Designing a minibinder against an ArnR1-like winged helix-turn-helix domain-containing protein

Target sequence: MSGYIKERGENLNLKGRLKKRRSRAEIIVDILLAAMEEAKKTQIVYKANLNFRRVKKYLPYLEEKGLIVNTGSEYKTTEKGKQFLRVYQRMDEQLK

Starting binder sequence: SFEEVFEELLEALKKSEKSQWKTVLNEFKDLVKEFKKKGGDSTEIAILELMLEALEDFIEKQQQ

The two are predicted to dock like this:
Amino acid sequence: MSGYIKERGENLNLKGRLKKRRSRAEIIVDILLAAMEEAKKTQIVYKANLNFRRVKKYLPYLEEKGLIVNTGSEYKTTEKGKQFLRVYQRMDEQLK
Amino acid sequence: SFEEVFEELLEALKKSEKSQWKTVLNEFKDLVKEFKKKGGDSTEIAILELMLEALEDFIEKQQQ
Repeated sequence: MSGYIKERGENLNLKGRLKKRRSRAEIIVDILLAAMEEAKKTQIVYKANLNFRRVKKYLPYLEEKGLIVNTGSEYKTTEKGKQFLRVYQRMDEQLK
Repeated sequence: SFEEVFEELLEALKKSEKSQWKTVLNEFKDLVKEFKKKGGDSTEIAILELMLEALEDFIEKQQQ
């Protein structure tokens, strides 16, 4: 019981301070994860802990590179985007 | 495929000491440059470049 509260409290206390410097790659991973099952731009902003200024830079780039697709009012991570996520996860697991 | 190229990079990193990881990464950057010059697929190039960025960040964290 107390373990989950500490994790939640640590996330809340660190939310605005620790995320002041995610790498570009980490941000892209978070965006692609947020759009795995289709997501509106606003949902991506919240799920990836971004703002609209940043998402306006990242989403067009990811579309251009073929890692995300716009399906009208929503975005969905492509198969190539999923391949990047798998390779990123393997790097994280293998080089720990 | 880019996955095969990345697997070779991971293997090279695992075989080397952490002090050599920047050197291995730089050699891999050169391979990606050659892939770009040969007209490689732009999406695969983007994935490889993102993986290089991720590896650079990871190496930087390991040296703290």

All structures and binding outcomes here are computational predictions, not measurements.

Is E7→P, in the binder's first helix, a substitution I'd regret ordering?

Result: Probably; predicted binding gets worse, so the starting design remains the parent, the best design so far. E7 forms a salt bridge with target R90, whereas proline makes no lasting contact, and binder E3 loses its bridge to target R86. Proline also lacks a backbone NH and may disturb the helix.

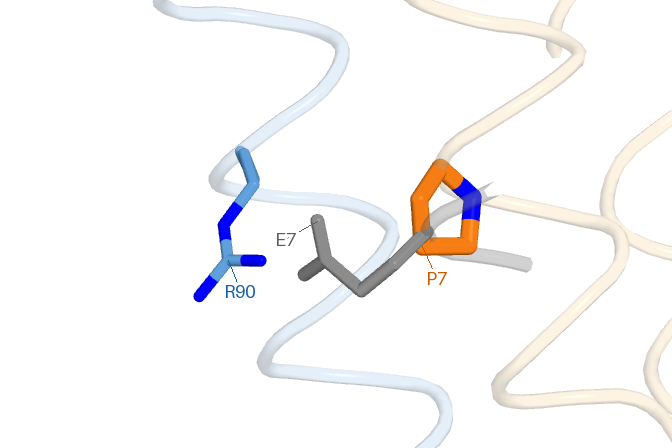
E7→P beside target R90, with the old side chain gray, the new one orange and the target blue. Dashes in these pictures mark polar contacts in a single prediction; some don't hold up in repeat predictions, and the text doesn't count them.

Is A54→L, in the binder's third helix, predicted to enhance binding?

Result: No, it reduces predicted binding. Alanine sits against target Y88 and M91, and leucine additionally reaches A25, E26 and F84. However, binder M51 loses target Y88 and binder T43 loses target K65, suggesting that the extra bulk displaces the helix.

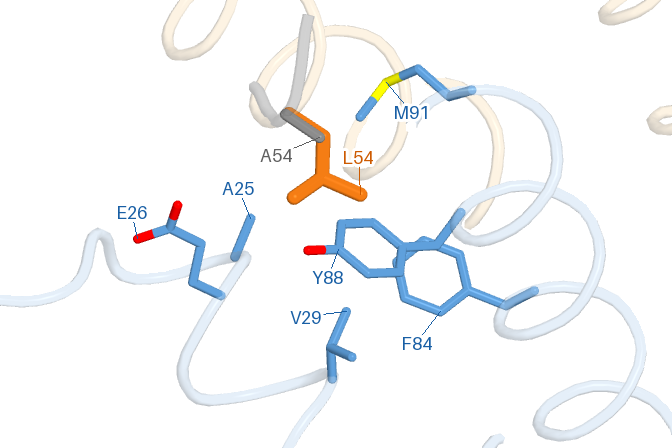
A54→L among target A25, E26, F84, Y88 and M91.

How is F2→W, in the first helix, expected to bind relative to the parent?

Result: Likely better, and this candidate becomes the parent. Phenylalanine touches only target Q83, while tryptophan extends to F84 and V87. The larger ring probably buries more hydrophobic surface. Nearby, binder E3 trades its salt bridge with target R86 for a hydrogen bond to Q83.

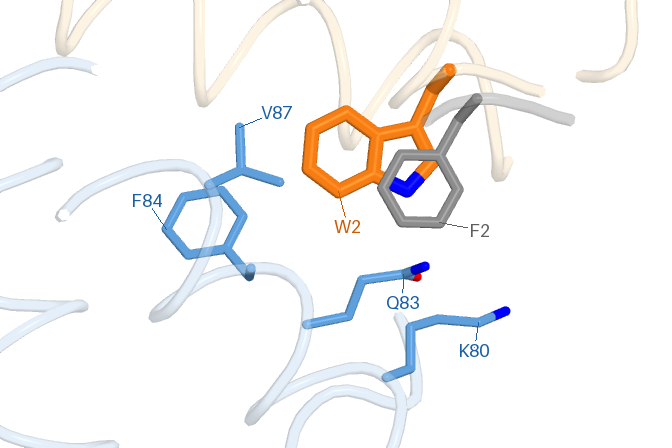
F2→W beside target K80, Q83, F84 and V87.

Would I regret ordering L13→M in the first helix with L50→F in the third?

Result: Probably; computed binding gets much worse. Methionine keeps leucine's contact with target L95. At binder position 50, phenylalanine retains target I28 and F84 but exchanges A25 for R24 and Y61. The ring may fit poorly here, though either substitution could be responsible.

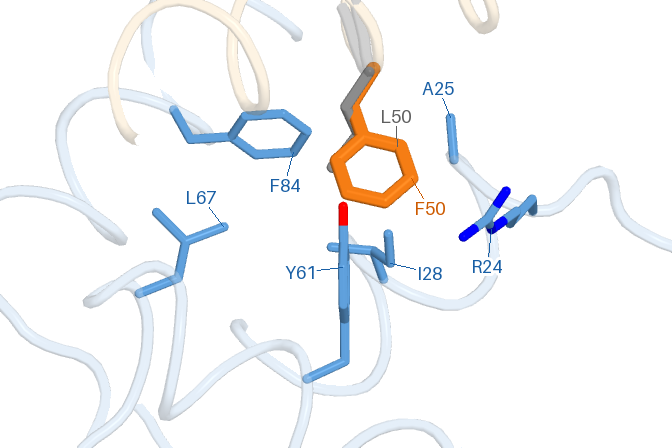
L50→F among target R24, A25, I28, Y61 and F84.

Does pairing F6→I in the first helix with A46→L in the third enhance modelled binding?

Result: No, it sharply reduces it. Binder F6 spans target V87 and M91, but isoleucine reaches only V87, and binder W2 loses target F84. L46 adds target Y61 to alanine's contact with K65. Weaker aromatic packing may explain the loss, but the substitutions are not tested separately.

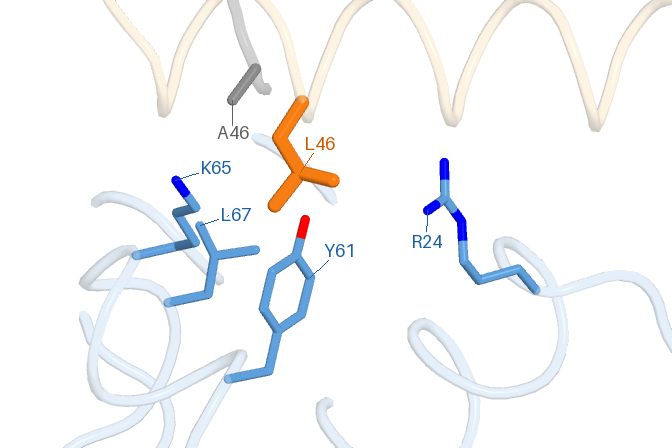
A46→L near target R24, Y61, K65 and L67.

What is the expected outcome of E7→W with the third-helix substitution L55→W?

Result: Binding is likely far weaker than the parent's. W7 lies against target R90 without glutamate's salt bridge, and W55 touches only target M91, as leucine does. Binder W2 and E3 lose target F84 and Q83, respectively, so the added bulk may unsettle the first helix.

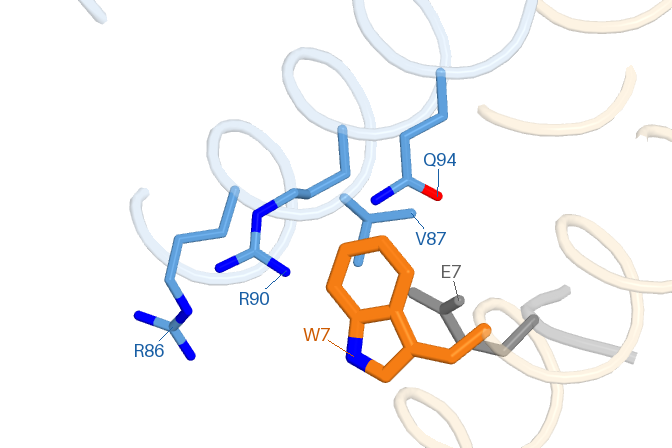
E7→W near target R86, V87, R90 and Q94.

Is E7→N with the third-helix substitution I45→V an order I'd regret?

Result: No, predicted binding improves, and both join W2 in the parent. Asparagine replaces the salt bridge to target R90 with a hydrogen bond, and binder L10 now meets that arginine too. Neither residue at binder position 45 steadily contacts the target. This points toward N7, although an indirect contribution from valine remains possible.

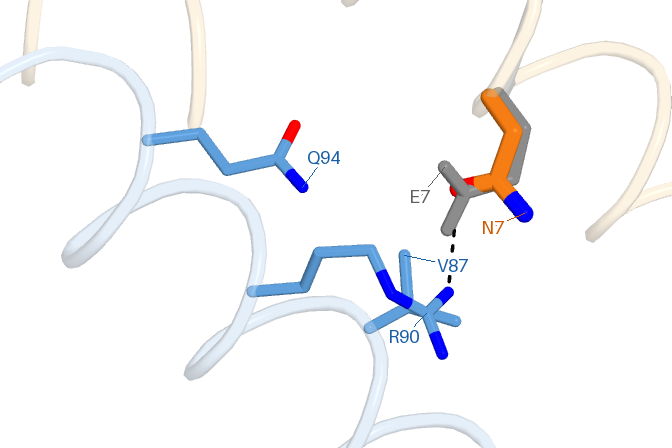
E7→N near target V87, R90 and Q94.

Do L50→I and K61→R, both in the third helix, enhance predicted binding?

Result: No, they greatly reduce it. Arginine preserves lysine's salt bridge to target E26. Isoleucine keeps target F84 but swaps I28 for Y61, while binder I47 loses target F84. Branching close to the backbone may suit position 50 poorly, though its effect is not isolated.

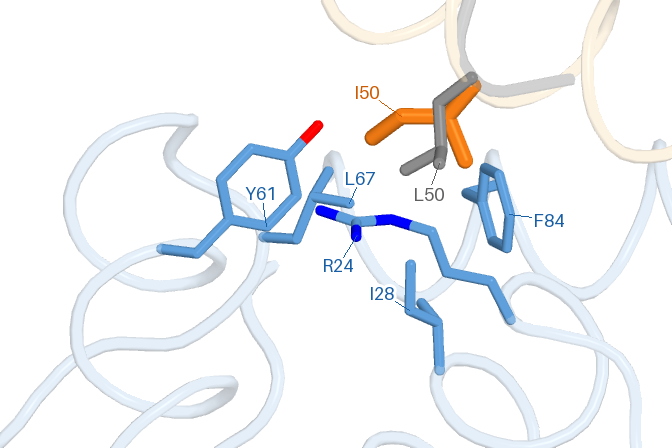
L50→I among target R24, I28, Y61, L67 and F84.

How should M51→F, in the third helix, compare with the parent?

Result: Binding is expected to be severely impaired. Both side chains touch target F84, V87 and Y88, but binder W2 loses a hydrogen bond to target Q83, and binder I47 and F58 lose target F84 and D92, respectively. Flexible methionine plausibly fits where a rigid ring forces its neighbours to shift.

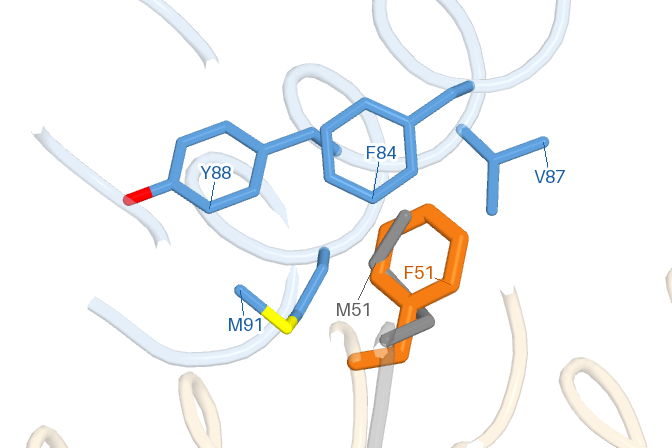
M51→F among target F84, V87, Y88 and M91.

Would I regret ordering W21→M, in the second helix?

Result: Probably; modelled binding gets far worse. Tryptophan rests on target L95, providing this helix's only steady contact with the target, and methionine does not maintain it. Binder W2 also loses target F84, hinting that the large ring at position 21 helps seat the whole binder.

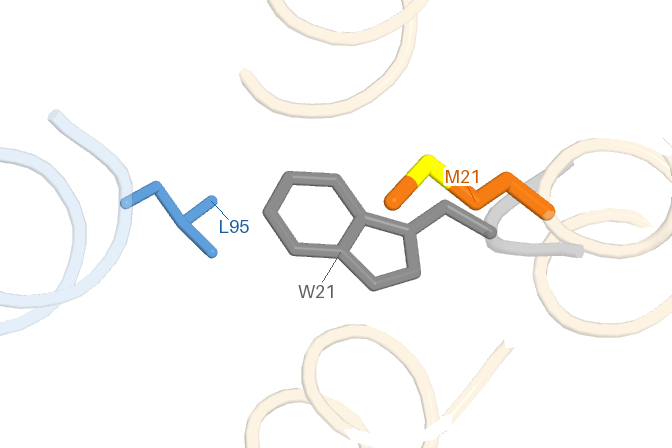
W21→M beside target L95.

Does combining L50→I with M51→F enhance computed binding?

Result: No, it falls steeply. Both positions keep their partners, with I50 adding target A25 and F51 adding target M91. Yet binder W2 and W21 part from target F84 and L95, respectively. Added contact in the centre seems to come at the expense of packing at the ends.

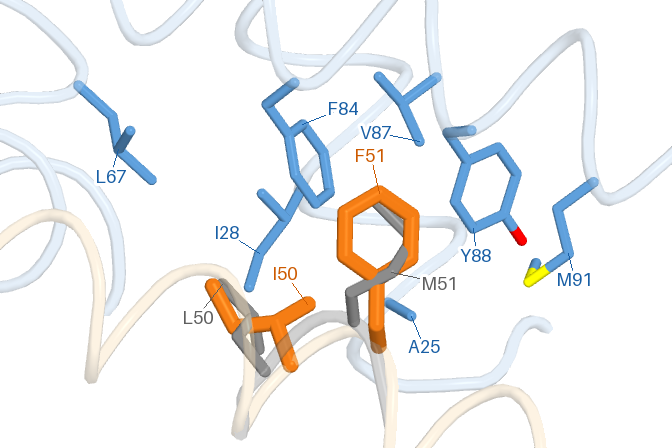
L50→I and M51→F among target A25, I28, F84, V87, Y88 and M91.

What binding is expected from L13→F with W21→M, relative to the parent?

Result: Likely impaired. Phenylalanine touches target L95 as leucine does, while M21 again has no stable target contact. The drop is milder than with W21→M alone, so a ring at binder position 13 may partly make up for the missing tryptophan.

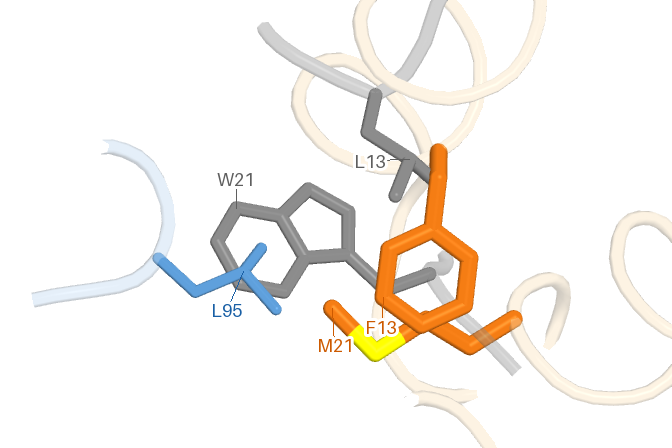
L13→F and W21→M around target L95.

Is the first-helix substitution K14→L with M51→F something I'd regret ordering?

Result: Probably; predicted binding gets worse. Lysine lies against target Q94, whereas leucine only grazes Q94 and L95. F51 adds target M91, but binder W2 loses target F84 and binder N7 loses its hydrogen bond to target R90. The contacts do not clearly explain why the loss is smaller than with M51→F alone.

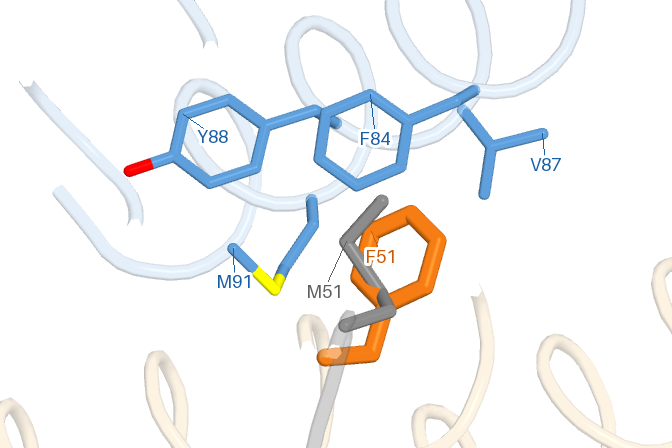
M51→F beside target F84, V87, Y88 and M91.

Are E3→P and F6→Y, both in the first helix, predicted to enhance binding?

Result: No, predicted binding drops greatly. Proline only brushes target Q83, giving up glutamate's hydrogen bond there and its salt bridge to target R90. Tyrosine hydrogen-bonds to the target backbone at V87 and M91 but loses phenylalanine's packing against M91. Either the lost polar links or a hydroxyl in a hydrophobic patch could be costly.

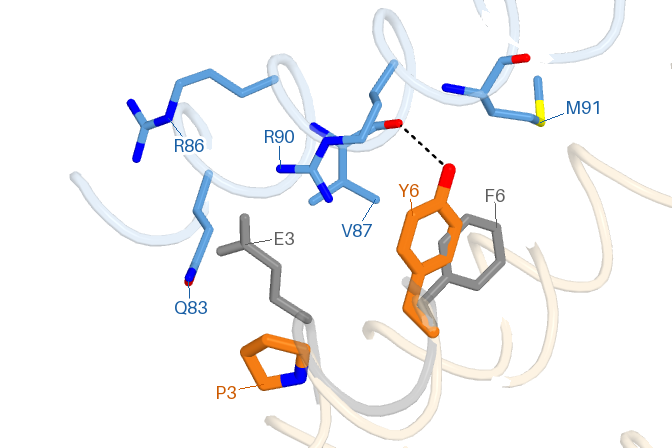
E3→P and F6→Y near target Q83, V87, R90 and M91.

How is W2→T expected to fare against the parent?

Result: Binding is likely much weaker. Threonine keeps the hydrogen bond to target Q83 but none of tryptophan's packing against Q83, F84 and V87. Together with the gain from F2→W, this suggests that broad ring surface matters more here than the hydrogen bond alone.

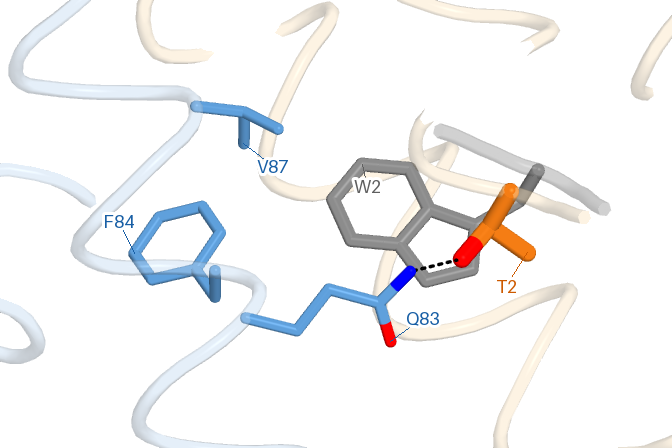
W2→T beside target Q83, F84 and V87.

Would I regret ordering E44→D, in the third helix?

Result: Probably; computed binding gets much worse. Neither the parent's glutamate nor the aspartate steadily touches the target, so the contacts leave this unexplained. E44 does pair with target K80 in the starting design, and aspartate's shorter reach or lower helix propensity might matter.

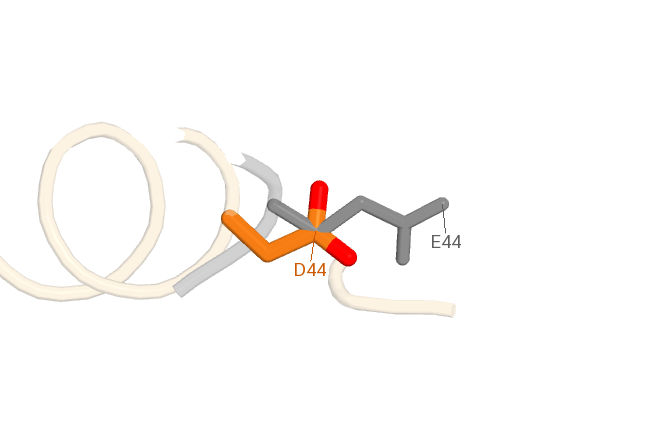
E44→D, with no target residue close enough to be drawn.

The best design overall carries F2→W, E7→N and I45→V: SWEEVFNELLEALKKSEKSQWKTVLNEFKDLVKEFKKKGGDSTEVAILELMLEALEDFIEKQQQ

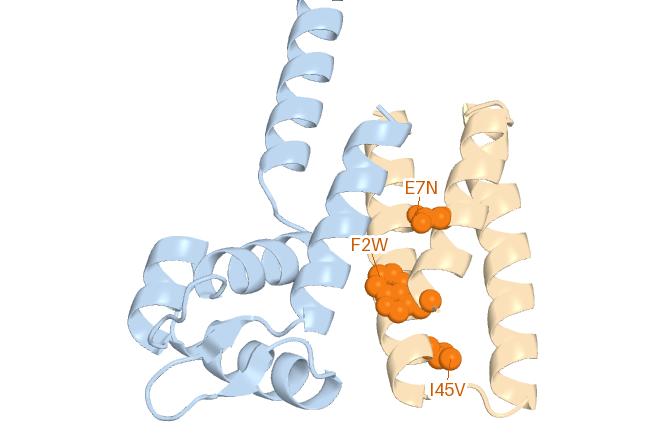
The final complex, with the target pale blue, the binder pale orange and side chains that differ from the start as orange spheres.

The predictions favor a binder that covers target F84, V87, Y88, M91 and L95 with closely fitted hydrophobic side chains. Single substitutions give the clearest support for tryptophan at binder positions 2 and 21, flexible methionine at 51 and small alanine at 54. Binder F6 and L50 also appear worth keeping, though that evidence comes from paired substitutions.

Around this core, the favored design has binder E3 and N7 making polar links to target R90, and binder E53 and K61 pairing with target R24 and E26, respectively. The predictions argue against proline in the first helix, extra bulk in the middle of the third, and shortening binder E44 to aspartate. New contacts alone do not signal better predicted binding, especially when binder W2 or I47 loses its hold on target F84.